# Tuning an antibody against a CARD domain

The target is a CARD domain-containing protein from Salmonidae.

Target (residues written without a prefix): MKRLSCVSTPSSVPHPANTSIPTGQGFINKHRMDLEMRLGLLQPILMCLHHQRVLKDQEREEVVSQPTKTKQIQTLLDMVVKKGARAQDHFYRALKEADPYLVEDLEEKTSCPEQAGV

Starting antibody Fv (heavy chain H: and light chain L:, each numbered sequentially): VH: EVQLVESGGDLVKPGGSLKLSCAASGFTFIDYFMSWVRQTPDKRLEWVATIYGNGINTYYPDTVKGRFTISRDNAKNTLYLQMSSLKSEDTAMYYCTRGSDSPEDNLLALDYWGQGTSVTVSS VL: NIMMTQSPSSLAVSAGEKVTMNCKSSQSVLFKMIKIDYLAWYQQKPGQSPKLLIYWASKRYSGVPDRFTGSGSGTDFTLTISSVQTEDLAVYYCHQSKNVSRMTFGGGTKLEIK

All structures and outcomes here are computer predictions, not laboratory measurements.

## Round 1

What happens with K to E at position L:32?

Prediction: Computed binding stays about level, and the starting design remains the parent. Both residues hydrogen-bond to target E97 through their backbone, which probably explains why reversing the side chain's charge matters so little.

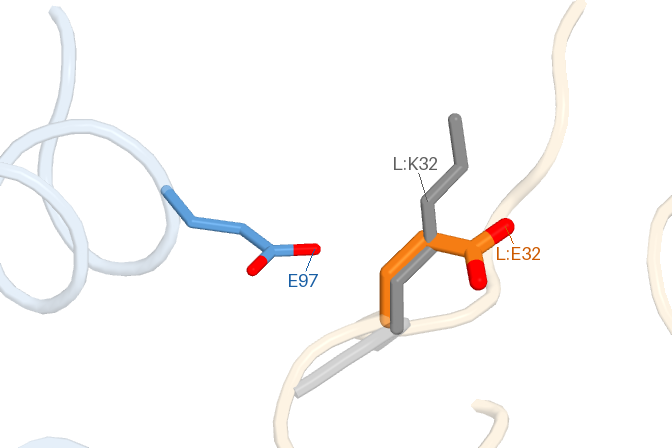
K to E at position L:32 beside target E97, with the old side chain gray, the new one orange and the target blue. The close-ups each come from a single predicted structure, whose polar contacts are dashed; some don't hold up in repeat predictions, and the text doesn't count them.

## Round 2

How does the design fare with N to Y at position H:57 and N to V at position L:99?

Prediction: Computed binding goes down, so neither mutation is kept. H:Y57 adds a hydrogen bond to the existing contact with R38, and L:V99 rests against Y101. However, H:Y52 loses its hold on D99, and H:N54 its bond to the M37 backbone. The larger ring may displace its neighbors in CDR-H2.

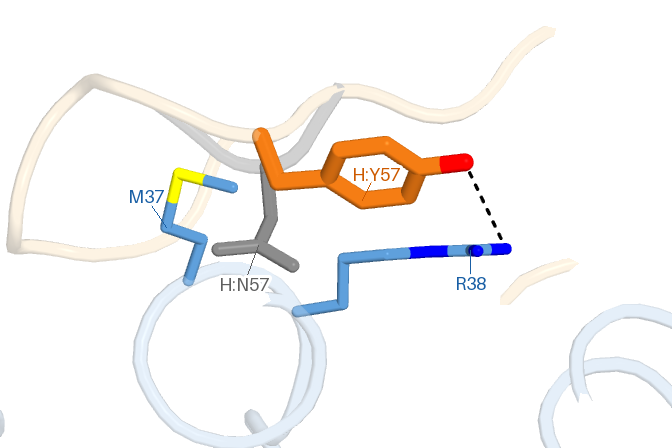
N to Y at position H:57 near target M37 and R38, with the old binder overlaid on the new pose.

## Round 3

What follows from D to Y at position H:31, S to G at H:102, P to I at H:103 and F to T at L:31?

Prediction: The combination lowers computed binding and is dropped. The L:F31 ring lies against P44, C48, E97 and A98, whereas the small threonine reaches only E97. Losing that largely nonpolar packing plausibly outweighs H:Y31's new bond to the P67 backbone and H:I103's contact with Q72. Position H:102 only grazes Q43 either way.

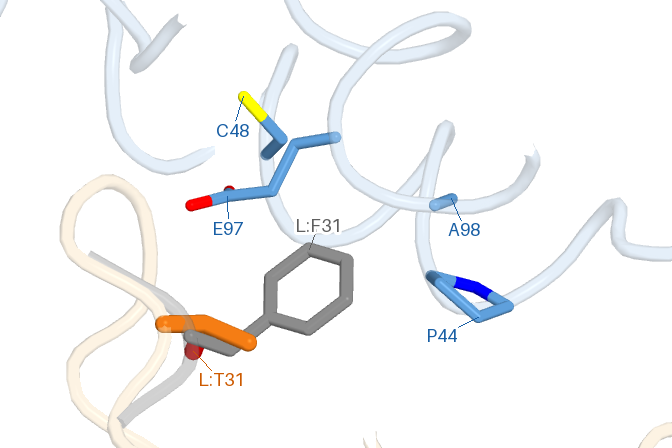
F to T at position L:31, with target P44, C48, E97 and A98.

## Round 4

What about Y to K at position H:52, N to Y at H:106, L to M at H:108 and S to D at L:101?

Prediction: Computed binding falls steeply, and the parent stands. The modelled complex is too uncertain to show new contacts. In the parent, H:Y52 covers G40 and L41 and hydrogen-bonds to D99, while H:N106 and H:L108 meet the helix around P44. Lysine may be a poor substitute for the ring, but no mutation can be singled out.

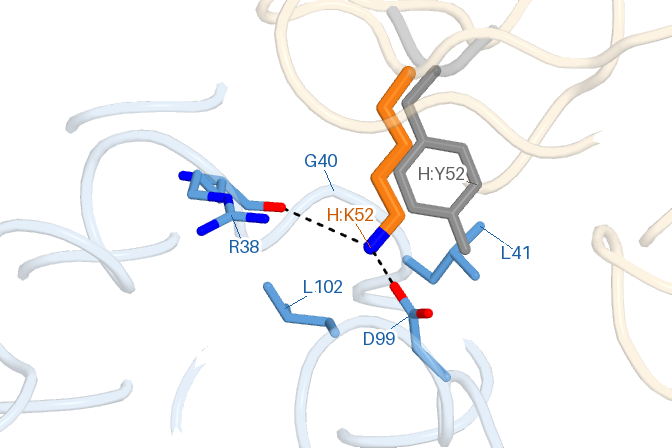
Y to K at position H:52, with target R38, G40, L41, D99 and L102.

## Round 5

What is the effect of P to T at position H:103 with N to D at position L:99?

Prediction: Computed binding goes far down, and both are discarded. The original residues only brush Q43 and P100, respectively, and the variant cannot be placed reliably, so contacts do not explain the drop. Proline may shape CDR-H3, or aspartate may be unwelcome near the target's acidic E97 and D99.

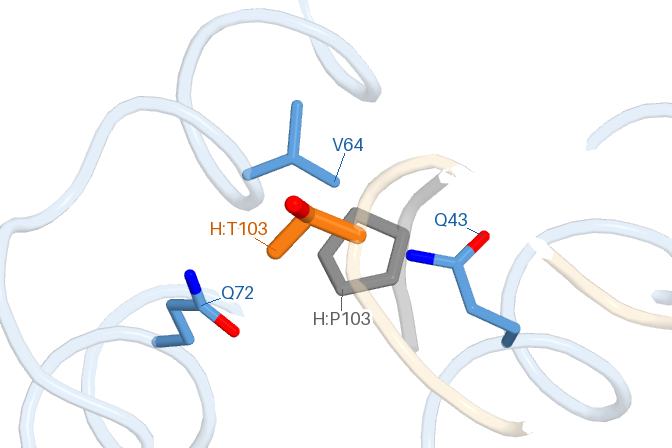
P to T at position H:103, with target Q43, V64 and Q72.

## Round 6

How does D to Y at position H:101 play out?

Prediction: Computed binding declines, so aspartate stays. This CDR-H3 residue trades contact with L41 for contact with Q43. The site seems to suit a small, charged side chain better than a bulky ring.

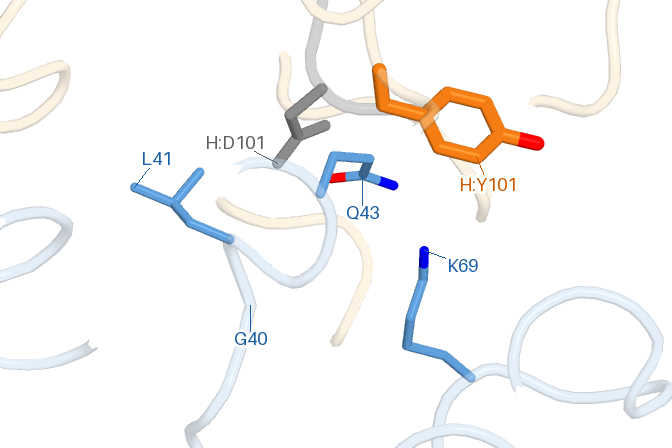
D to Y at position H:101, with target G40, L41, Q43 and K69.

## Round 7

What does N to T at position H:57 do?

Prediction: Computed binding goes up, and this design becomes the parent. Where asparagine simply leans on R38, threonine hydrogen-bonds to its backbone. Nearby H:Y59 also gains a bond to the L102 backbone. A compact hydroxyl side chain apparently fits this spot better than either asparagine or the tyrosine of round 2.

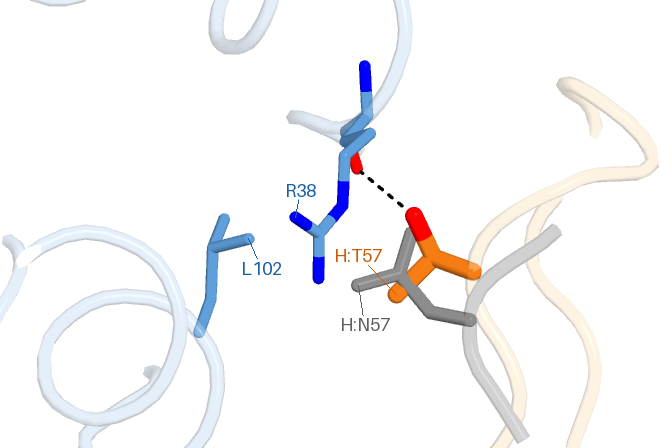
N to T at position H:57, with target R38 and L102.

## Round 8

What comes of D to E at position H:31, D to Q at H:101, L to S at L:30 and N to D at L:99?

Prediction: There is a large fall in computed binding, and nothing carries forward. In the current parent, H:D101 forms a salt bridge with K69 and hydrogen-bonds to the backbone of L42 and Q43. Neutral glutamine gives these up, keeping L41 and bonding to the G40 backbone instead.

Position H:31 also loses its backbone bond to K69, L:99 loosens from P100, and L:30 stays marginal. The broken aspartate network is a likely contributor.

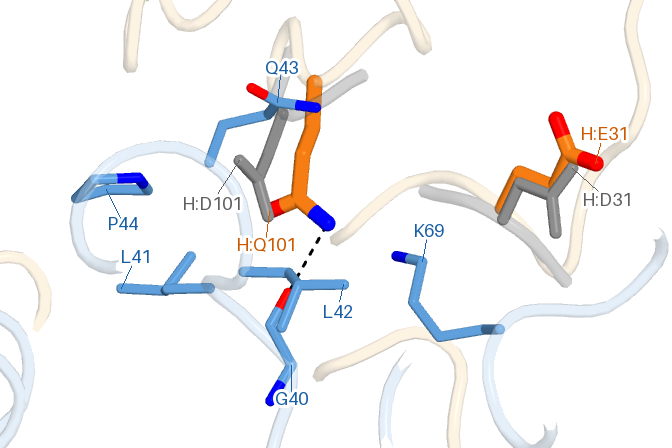
D to Q at position H:101 and D to E at H:31, with target G40 through P44 and K69.

## Round 9

With H:T57 in place, what does K to E at position L:32 do?

Prediction: Computed binding hardly moves, and lysine is retained. The backbone bond to E97 again survives, suggesting that this side chain contributes little.

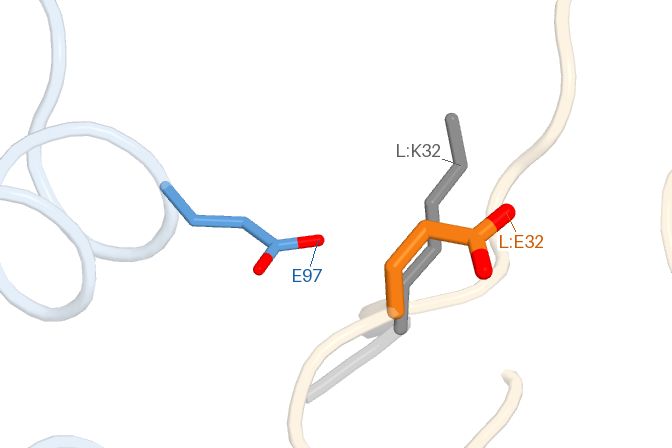
K to E at position L:32, with target E97.

## Round 10

What results from Y to R at position H:52 and S to I at position H:102?

Prediction: Computed binding drops sharply, leaving the parent unchanged. No dependable structure emerges for the pair. H:S102 only skims Q43, so suspicion falls on losing H:Y52's contacts with G40, L41 and D99. Round 4 fits that reading, though neither round changes the tyrosine alone.

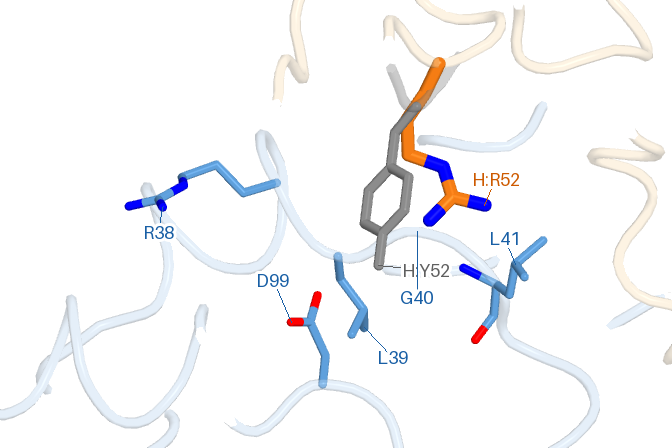
Y to R at position H:52, with target R38 through L41 and D99.

## Round 11

What happens with Y to W at position H:59, M to Q at L:33, K to R at L:98 and N to L at L:99?

Prediction: Computed binding rises, and all four enter the parent. H:W59 gives up tyrosine's hydrogen bonds but spreads across Y101, L102 and D105. L:L99 keeps the contact with P100 and adds Y101.

L:Q33 leaves methionine's contacts with Q52 and A94, stays against C48, and hydrogen-bonds to E97 and the R93 backbone. L:R98 forms a salt bridge with E97, which lysine scarcely reaches. Both broader packing and polar pairing around E97 may help, but their shares cannot be separated.

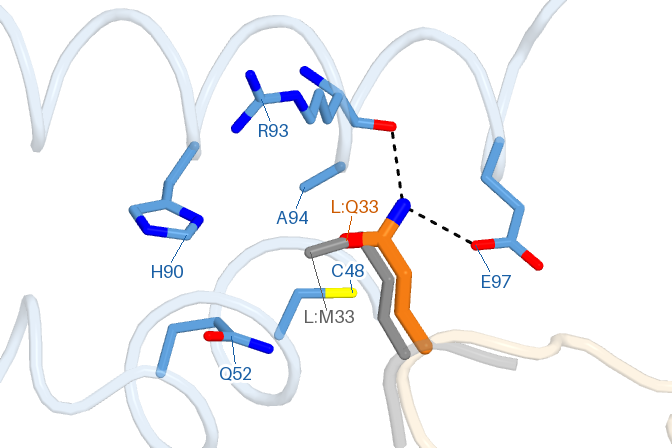
M to Q at position L:33, with target C48, Q52, H90, R93, A94 and E97.

## Round 12

How do D to S at position H:31 and N to D at position H:54 fare?

Prediction: They send computed binding down and are set aside. H:S31 preserves the backbone bond to K69. H:D54 settles against M37, which asparagine only brushes in this parent, while H:N106 loses M47. The contacts give no clear cause, although a new negative charge near E36 could be unfavorable.

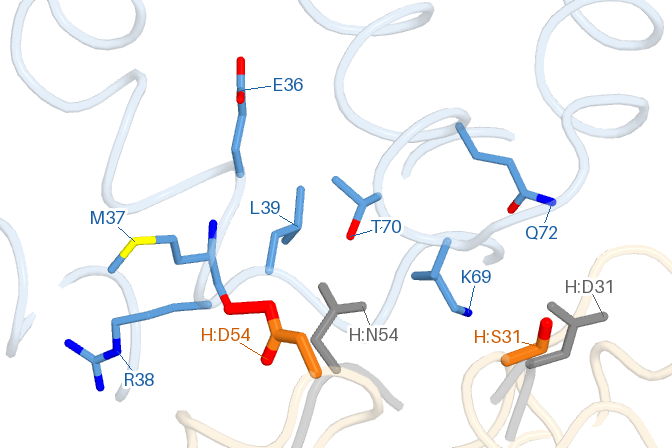
N to D at position H:54 and D to S at H:31, with target E36 through L39, K69, T70 and Q72.

## Round 13

What about T to K at position H:58 with L to H at position H:107?

Prediction: Computed binding goes up, making this the new parent. Neither position touches the target consistently, before or after, so the effect is presumably indirect, perhaps through loop shape. Elsewhere, H:N54 gains contact with R38, the H:D101 backbone bonds to K69, and L:W56 replaces L:I36 against M47.

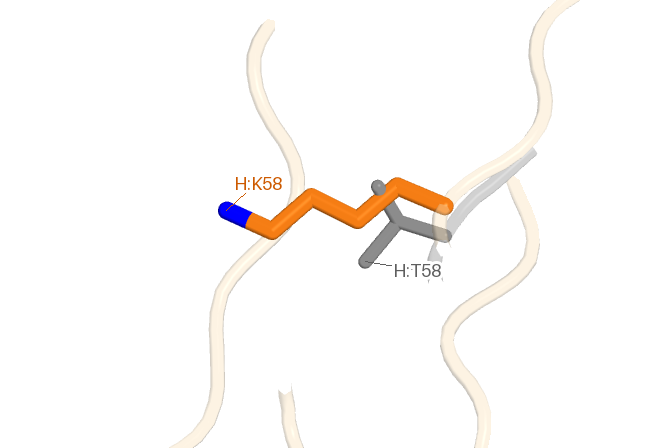
T to K at position H:58, with no target residue near enough to draw.

## Round 14

What follows from D to N at position H:101, L to Y at H:108, Q to M at L:33 and S to Q at L:101?

Prediction: Computed binding sinks a long way, and the parent is kept. Uncharged H:N101 loses the K69 salt bridge and the bonds to the L42 and Q43 backbone, while L:M33 loses the hydrogen bonds to E97 and R93. H:Y108 adds contact with L41 and L:Q101 bonds to A98 and D99, but these gains apparently cannot compensate.

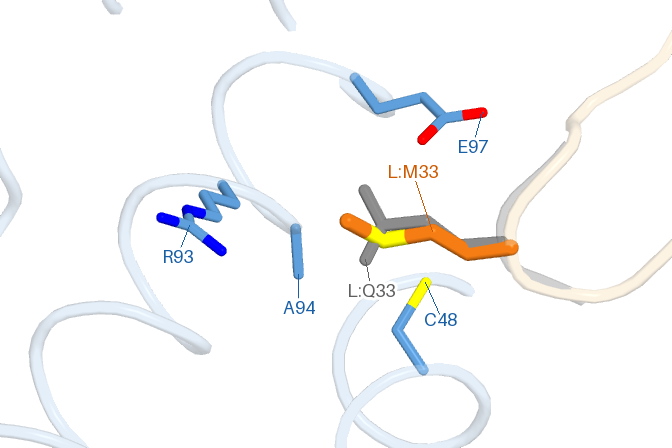
Q to M at position L:33, with target C48, R93, A94 and E97.

## What this target wants from a binder

The best design comes from round 13 and also carries the mutations of rounds 7 and 11. Its predicted binding is far above that of the start.

Final design: VH: EVQLVESGGDLVKPGGSLKLSCAASGFTFIDYFMSWVRQTPDKRLEWVATIYGNGITKWYPDTVKGRFTISRDNAKNTLYLQMSSLKSEDTAMYYCTRGSDSPEDNHLALDYWGQGTSVTVSS VL: NIMMTQSPSSLAVSAGEKVTMNCKSSQSVLFKQIKIDYLAWYQQKPGQSPKLLIYWASKRYSGVPDRFTGSGSGTDFTLTISSVQTEDLAVYYCHQSRLVSRMTFGGGTKLEIK

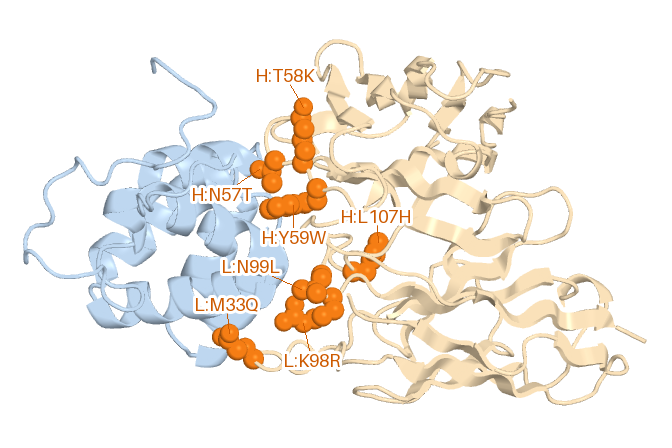
The final complex, with the target pale blue, the binder pale orange and the mutated side chains as orange spheres.

The predictions favor aromatic rings at three sites: H:Y52 on G40 and L41, L:F31 on P44 and C48, and H:W59 on Y101 and L102. They also favor matched charges, with H:D101 facing K69 and L:R98 facing E97, supported by polar L:Q33. At H:57, they prefer a compact threonine that bonds to the R38 backbone. Only the preferences at H:57 and H:101 have support from single mutations; the rest are inferred from combinations.

The predictions argue against replacing H:D101, even with a similar amide. More tentatively, they disfavor long basic residues at H:52, a bulky ring at H:57, a small residue at L:31, and aspartate at H:54 or L:99.